The target was 5-formyltetrahydrofolate cyclo-ligase from Selenomonas: MDGVNKELQAEKKALRSKILAARRELKEAYRQKASQRMIDVFCALPDFKAPKTVLCYASMADEVQLKPLVERFLAAGVTVAMPHVIGKGQMEAVTLASLDNLVEGEYGILTPDLAKGKVVPPEQLDLIIVPGVAFDTRGERLGMGAGFYDAYIAQAVNAKRVALAYSCQLVADVPMEEHDVLVHKIITEQGIYNCLL

The starting design was an 83-residue minibinder: MEISPELKQKVQELKQRIRQYGKENGLKVDVSKYSDENYVLVVDILEYAKRKGRNPNERFQQFMLEFLPDEQRDSFYKQIQKQ

The two are predicted to dock like this:
Amino acid sequence: MDGVNKELQAEKKALRSKILAARRELKEAYRQKASQRMIDVFCALPDFKAPKTVLCYASMADEVQLKPLVERFLAAGVTVAMPHVIGKGQMEAVTLASLDNLVEGEYGILTPDLAKGKVVPPEQLDLIIVPGVAFDTRGERLGMGAGFYDAYIAQAVNAKRVALAYSCQLVADVPMEEHDVLVHKIITEQGIYNCLL
Amino acid sequence: MEISPELKQKVQELKQRIRQYGKENGLKVDVSKYSDENYVLVVDILEYAKRKGRNPNERFQQFMLEFLPDEQRDSFYKQIQKQ
Repeated sequence: MDGVNKELQAEKKALRSKILAARRELKEAYRQKASQRMIDVFCALPDFKAPKTVLCYASMADEVQLKPLVERFLAAGVTVAMPHVIGKGQMEAVTLASLDNLVEGEYGILTPDLAKGKVVPPEQLDLIIVPGVAFDTRGERLGMGAGFYDAYIAQAVNAKRVALAYSCQLVADVPMEEHDVLVHKIITEQGIYNCLL
Repeated sequence: MEISPELKQKVQELKQRIRQYGKENGLKVDVSKYSDENYVLVVDILEYAKRKGRNPNERFQQFMLEFLPDEQRDSFYKQIQKQ
């Protein structure tokens, strides 16, 4: 690893630590209220009224709480998929009919039960609710650093990419790499930020 | 919002770059698909990548996906991955 790449990775690591600490300091009541606010704003946008196939994630405790949004999609007949890690640096999007079909996967992360779901080709996704640690208004996203999610969503060439994020996760400048896929829109409890087309 | 004359010129240069790239690669592009305000965002992102010392051509190719009709996107994506 050359010196430029090593410094970039150190910068990313420092930003992750800072933002994860800020996110963990949020009170549970605040998380619930802010998450619901973001979902309400998202659902009111005409751009996202009728998605057909959506990639979401199973929220960890300190992430934006997506359960009500996933339930709304399922109730509306939307095909909902979530990540399933299939090997080193690779994932698939696997459908679920109910949040009850999530099982514990690697590192305690909830994942769809493969016996009950179907693999969705990435080009069939029309909407992705993108996880991340930090975002900037140019649409750069800082993830957890494993890389498999970025590689996957790059293949979802027809999908709009939307981040729901707490305002503390919105920063002035995310350290960028040329291969990172930008998000189209960021919704926080404080506003809507259009980053790309 | 009012787009400055300088920024309008950069938007026109970007549109021409998209048309030329489409011609050279046999792609059907429609630069009228998006507003000038949308192109301002792309100009800003490409200039930011250049200022940070990154290769803006890779970022430009990613943006080409946004300007292609749906039927061309997957094949174009796979083509640029082979390069």

The site consisted mostly of target loops, with the hydrophobic side chains of Val157, Met176, Leu182, Leu196 and Leu197 set among charged ones such as Arg138, Glu140 and Glu178. The binder faced it with its second, third and fourth helices and nearby loops. Every structure and outcome here was predicted, and none was measured.

## Step 1: Asn38Glu

The Asn38Glu change seemed to do nothing for predicted binding. Asn38, in the binder's second helix, lay against the target's Leu197, and glutamate did the same. Elsewhere, the binder's Lys52 picked up a contact with the target's Met176, to no evident benefit. The starting sequence remained the working design.

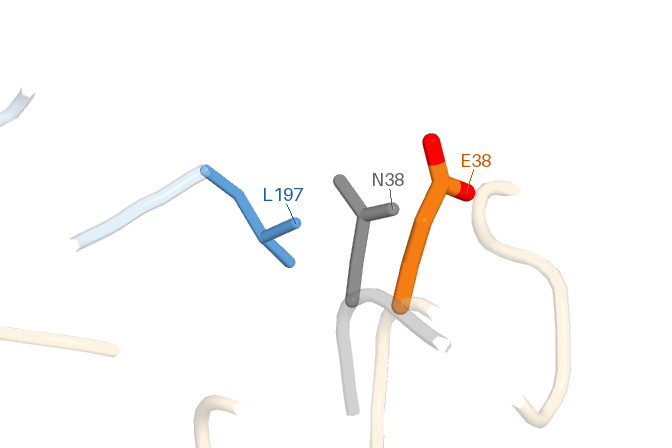
Asn38Glu beside Leu197, with the old side chain in gray, the new one in orange and the target in blue. Only one of the repeated predictions is pictured each time, with dashes for its possible hydrogen bonds; a bond that most other predictions lack is treated as absent in the text.

## Step 2: Glu58Ser + Arg73Thr

Relative to the working design, Glu58Ser + Arg73Thr seemed to strongly disfavor complex formation in the prediction. The binder's Glu58, in helix three, had sat against the like-charged target Glu178, while Arg73, in helix four, had touched the target's Val157. The variant could not be placed reliably on the target, and the blame could not be divided between its changes. Both were dropped.

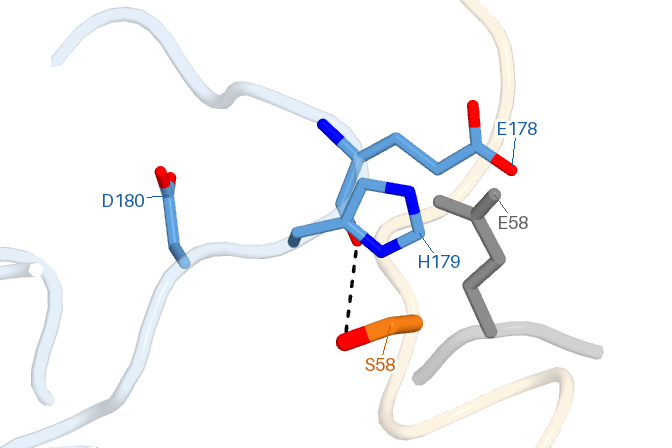
Glu58Ser near the target's Glu178, His179 and Asp180.

## Step 3: Phe67Lys

Checked in silico, Phe67Lys looked like a downgrade. Phe67, in the binder's third helix, had rested on the target's Leu197, and with lysine no convincing complex emerged. A charged, flexible chain was probably a poor substitute for an aromatic ring beside leucine, and phenylalanine stayed.

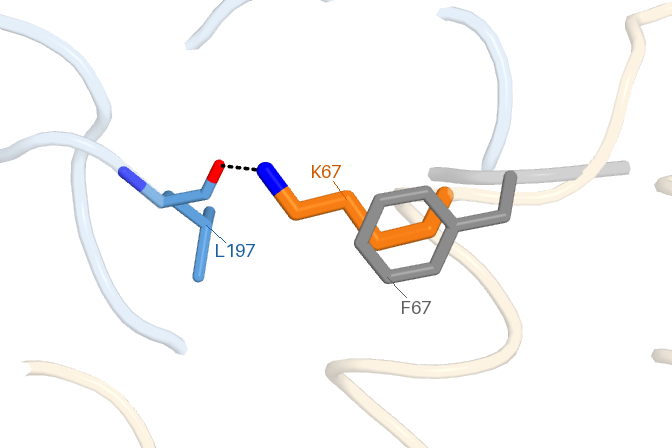
Phe67Lys next to the target's Leu197.

## Step 4: Arg51Phe + Phe63Arg

From what the model said, Arg51Phe + Phe63Arg likely diminished binding a great deal. The binder's Arg51, in helix two, had been near another positive charge, the target's Arg138. Phe63, in helix three, had covered the target's Leu182 and Leu196. Putting a charge against those leucines may have outweighed any relief of repulsion, but the changes came together and the binding geometry was uncertain. Neither was kept.

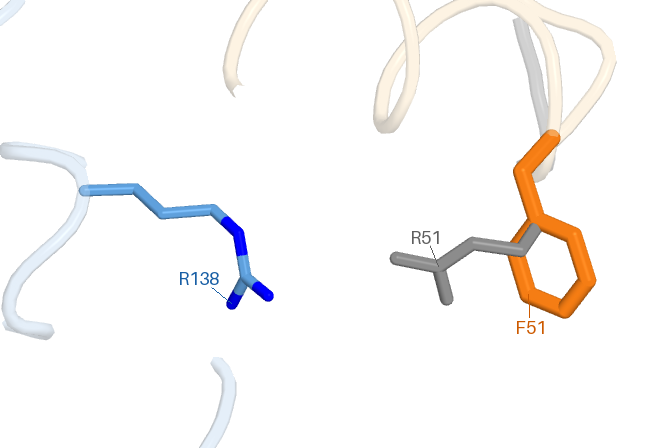
Arg51Phe, overlaid on the earlier pose, with the target's Arg138.

## Step 5: Arg73Pro

Next came Arg73Pro, and the result was predicted to be a much looser binder than the working design. The arginine had leaned on the target's Val157, whereas the variant had no dependable placement. Proline removed that long side chain and may also have disrupted helix four, since it cannot donate a backbone hydrogen bond. Arginine was retained.

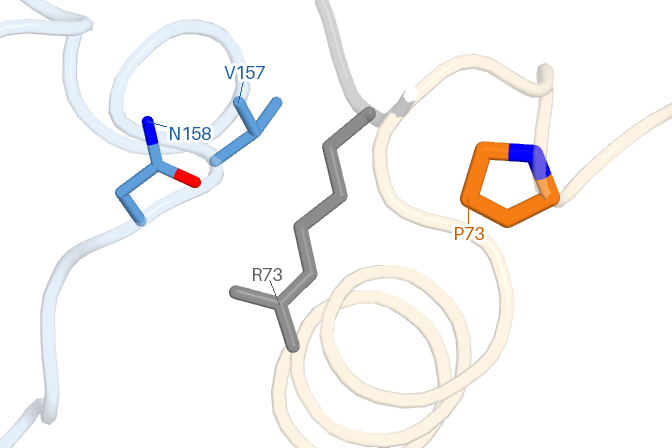
Arg73Pro, overlaid on the earlier pose, with the target's Val157 and Asn158.

## Step 6: Asp44Gln

Introduced into this binder, Asp44Gln was a large setback for predicted binding. Asp44, in helix two, had formed a salt bridge with the target's Arg138. Glutamine is longer and neutral, and with it the model found no clear binding arrangement. That suggested the charge pair mattered, and aspartate stayed.

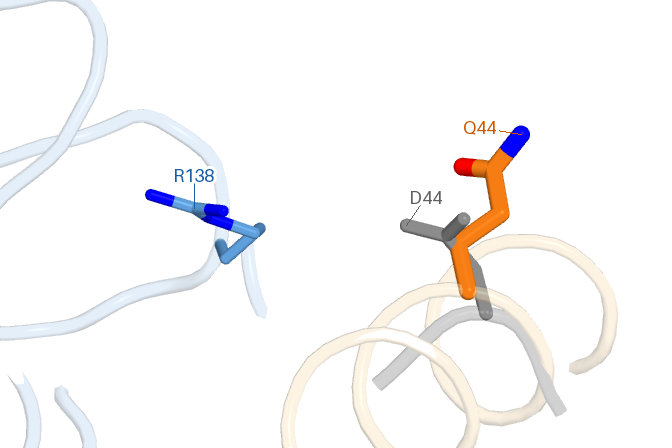
Asp44Gln opposite the target's Arg138.

## Step 7: Lys52His

The Lys52His change seemed to hurt modelled binding. Lys52, in the binder's second helix, had no consistent partner on the target, yet the histidine variant could not be positioned with confidence. The contacts did not explain this result, and the change was set aside.

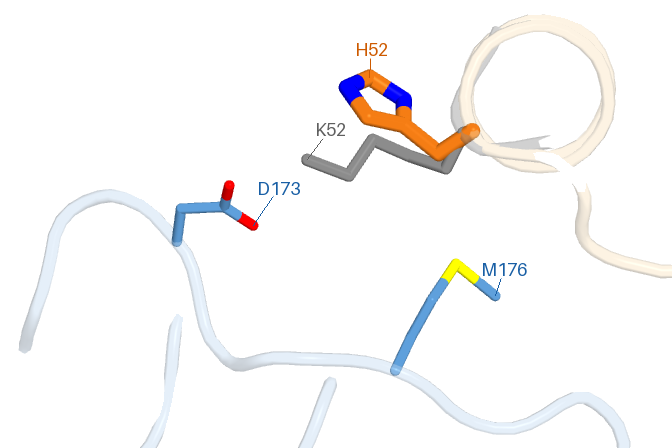
Lys52His, overlaid on the earlier pose, with the target's Asp173 and Met176.

## Step 8: Leu41Tyr

Compared with the working design, Leu41Tyr was predicted to disfavor complex formation. Leu41, in helix two, had met the target's Leu196, and with tyrosine the complex became uncertain. Perhaps the larger ring and its hydroxyl fitted poorly where two leucines had met. Leucine was kept.

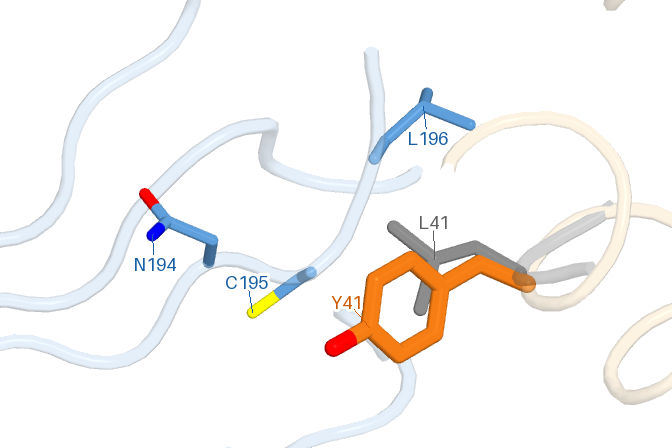
Leu41Tyr, overlaid on the earlier pose, with the target's Asn194, Cys195 and Leu196.

## Step 9: Arg54Leu

Checked computationally, Arg54Leu looked like a severe downgrade. From the loop between helices two and three, the binder's Arg54 had hydrogen-bonded to the backbone of the target's Met176 and lain against both Met176 and Glu178. A leucine side chain offers neither that hydrogen bond nor a positive charge for this acidic stretch, which may be why no reliable complex appeared. The change was dropped.

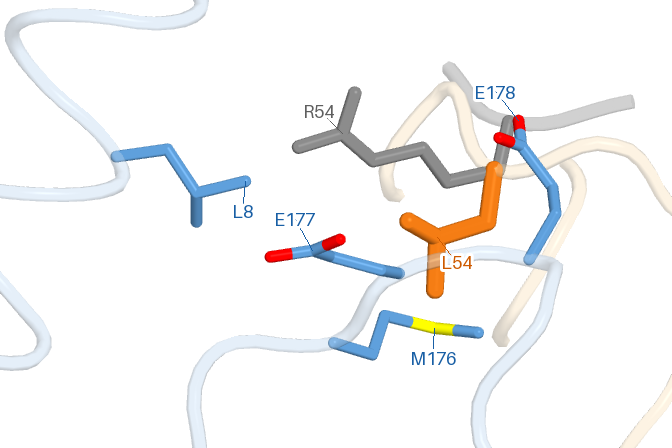
Arg54Leu, overlaid on the earlier pose, with the target's Met176, Glu177 and Glu178.

## Step 10: Leu41Ala + Val42Trp

According to the model, Leu41Ala + Val42Trp likely diminished binding. In helix two, Leu41 had contacted the target's Leu196, while Val42 had only grazed Leu196 and Leu197. The variant's placement was unclear. Alanine may have left a gap, tryptophan may have crowded the surface, or both, and the working design stood.

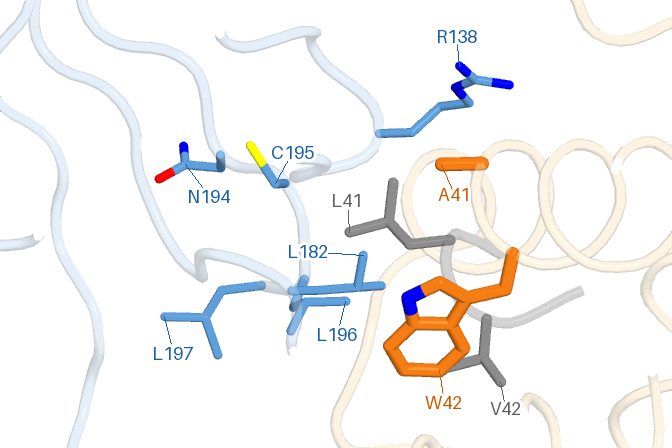
Leu41Ala + Val42Trp with target residues including Leu182, Leu196 and Leu197.

## Step 11: Leu65Tyr + Arg73Val

With Leu65Tyr + Arg73Val, the binder was expected to hold the target far more loosely than the working design did. Leu65 in helix three and Arg73 in helix four had both touched the target's Val157, and the variant gave no trustworthy arrangement. It was discarded. All three variants lacking Arg73 had now fared badly, although each involved either a second change or a proline, so the case for arginine was only suggestive.

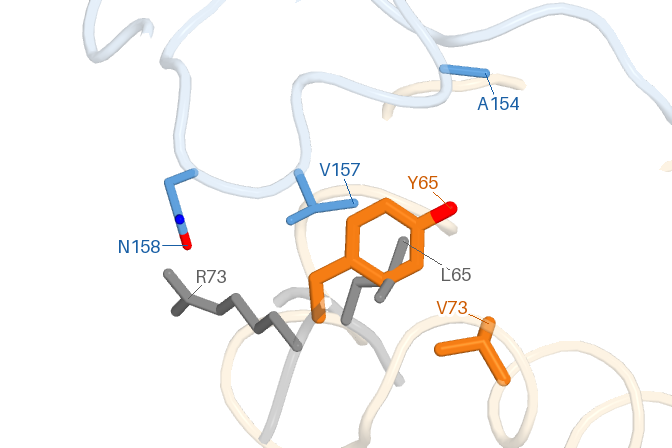
Leu65Tyr + Arg73Val, overlaid on the earlier pose, with the target's Ala154, Val157 and Asn158.

## Step 12: Glu58Pro

In this binder, Glu58Pro was a large improvement for predicted binding. Glutamate had held a negative charge against the target's Glu178. Proline kept the contact without the charge and also reached His179. Elsewhere, the binder's Gln62 gained a hydrogen bond to the target's Leu182 backbone, while Tyr48 and Arg54 lost their packing against the target's Met176 and Glu178, respectively.

Relief of repulsion was a plausible contributor, as was proline's rigidity near the start of helix three, where it is usually well tolerated. Serine had also removed the charge, but Arg73Thr could have masked any benefit. Pro58 entered the working design.

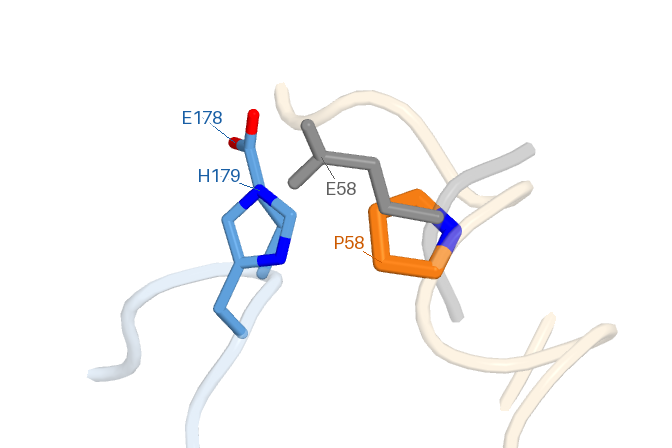
Glu58Pro beside the target's Glu178 and His179.

## Step 13: Phe63Ile

The Phe63Ile change seemed to help computed binding. Phenylalanine had pressed on the target's Leu182 and Leu196, whereas isoleucine only brushed Leu196 and Leu197. However, the binder's Tyr48 and Arg54 recovered their packing against the target's Met176 and Glu178, and Gln62 reached the target's Val181. The smaller hydrophobic side chain may have let the surrounding interface settle. Ile63 was carried forward with Pro58.

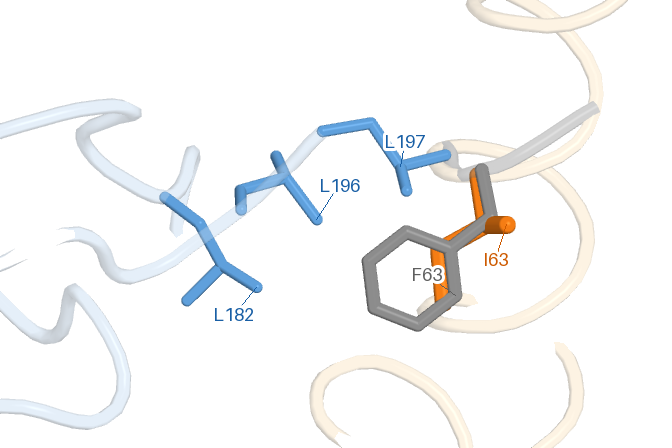
Phe63Ile with the target's Leu182, Leu196 and Leu197.

## Step 14: Arg59Lys

Relative to the working design, Arg59Lys seemed to leave predicted complex formation unaffected. Arg59, in helix three, had made a salt bridge to the target's Glu140, hydrogen-bonded to the backbone of Glu177, Glu178 and Asp180, and rested against Asp180 and Leu182. Lysine preserved the salt bridge, the Leu182 contact and most of the backbone bonding, which probably explained the similar result. The binder's Arg73 also gained a hydrogen bond to the target's Asn158. Arg59 stayed.

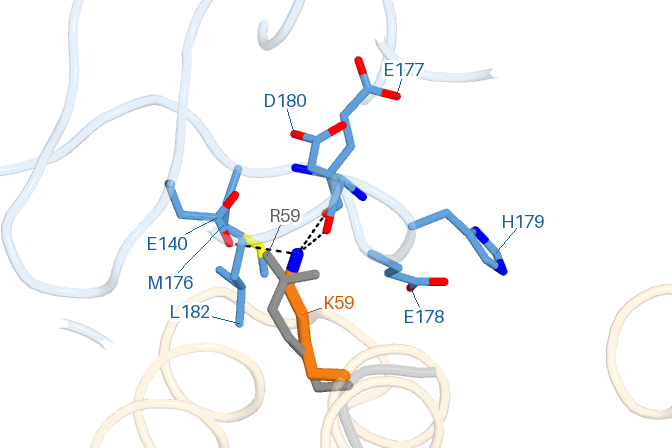
Arg59Lys with the target's Glu140, Leu182 and the stretch from Met176 to Asp180.

## Step 15: Arg59Leu

Checked in silico, Arg59Leu looked like a wash. Leucine gave up the salt bridge and backbone hydrogen bonds, keeping only the target's Leu182. Among other adjustments, the binder's Ile45 moved from Leu182 to the target's Arg138 and Met176, and its Arg54 gained a hydrogen bond to the Met176 backbone. Either the polar contacts of Arg59 added little overall, or these shifts compensated for them. The working design was unchanged.

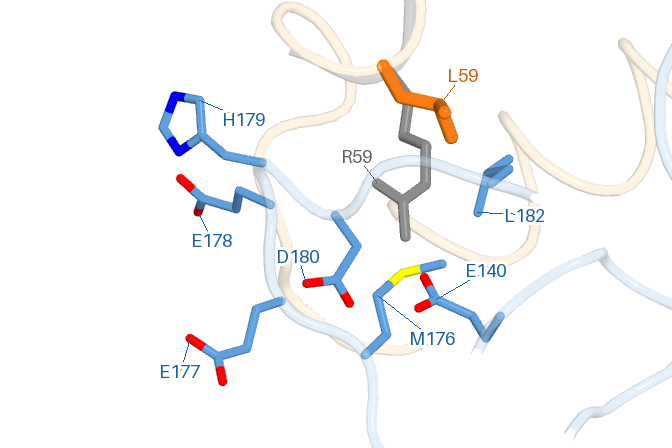
Arg59Leu with target residues including Glu140, Asp180 and Leu182.

## Step 16: Asp70Ser + Asp74Leu

From what the model said, Asp70Ser + Asp74Leu likely enhanced binding. Both positions lay in the binder's fourth helix. Asp70 had contacted the target's Asn158, which serine scarcely reached. Asp74 had been close to the like-charged target Glu123, and leucine nestled against that residue instead. The binder's Gln62 lost its contact with the target's Val181. Removing repulsion was a reasonable explanation for the gain, though neither change was tested alone. Both were kept.

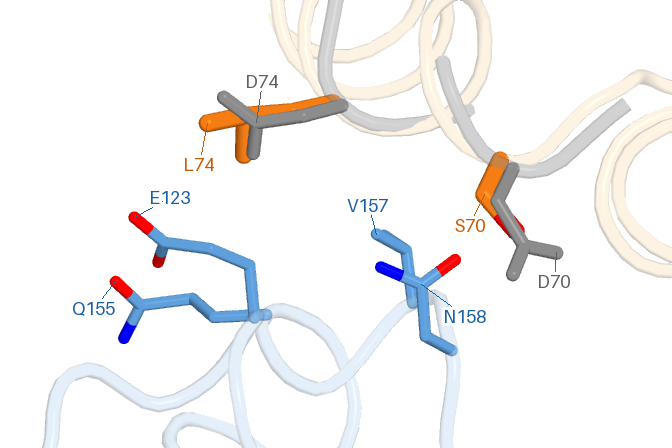
Asp70Ser + Asp74Leu with the target's Glu123, Gln155, Val157 and Asn158.

## What this target wanted

The best design combined Glu58Pro + Phe63Ile + Asp70Ser + Asp74Leu and was predicted to bind far better than the start, with a confidently modelled interface.

Its sequence was: MEISPELKQKVQELKQRIRQYGKENGLKVDVSKYSDENYVLVVDILEYAKRKGRNPNPRFQQIMLEFLPSEQRLSFYKQIQKQ

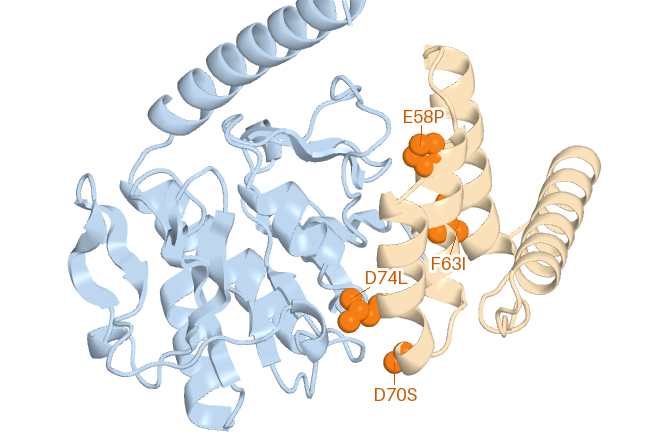
The final complex, with the target in pale blue, the binder in pale orange and the side chains that differ from the start as orange spheres.

The predictions favored a binder with hydrophobic side chains facing the target's terminal leucines, namely Leu41 and Phe67, along with an acidic Asp44 for the target's Arg138 and a long, basic Arg54 beside Met176 and Glu178. They also supported keeping the binder's Leu65 and Arg73 around the target's Val157, on less direct evidence. The binder's Ile45, Tyr48, Gln62, Glu66 and Tyr77 made further contacts but were never varied.

Opposite the target's Glu178 and Glu123, the preferred designs had nonpolar residues in place of acids: proline at binder position 58, and leucine at 74 together with serine at 70. Position 63 did best with a modest hydrophobic side chain, while 38 and 59 tolerated the substitutions tried. The predictions argued against charges facing the target's leucine patch, tyrosine at binder position 41, histidine at 52 and proline at 73.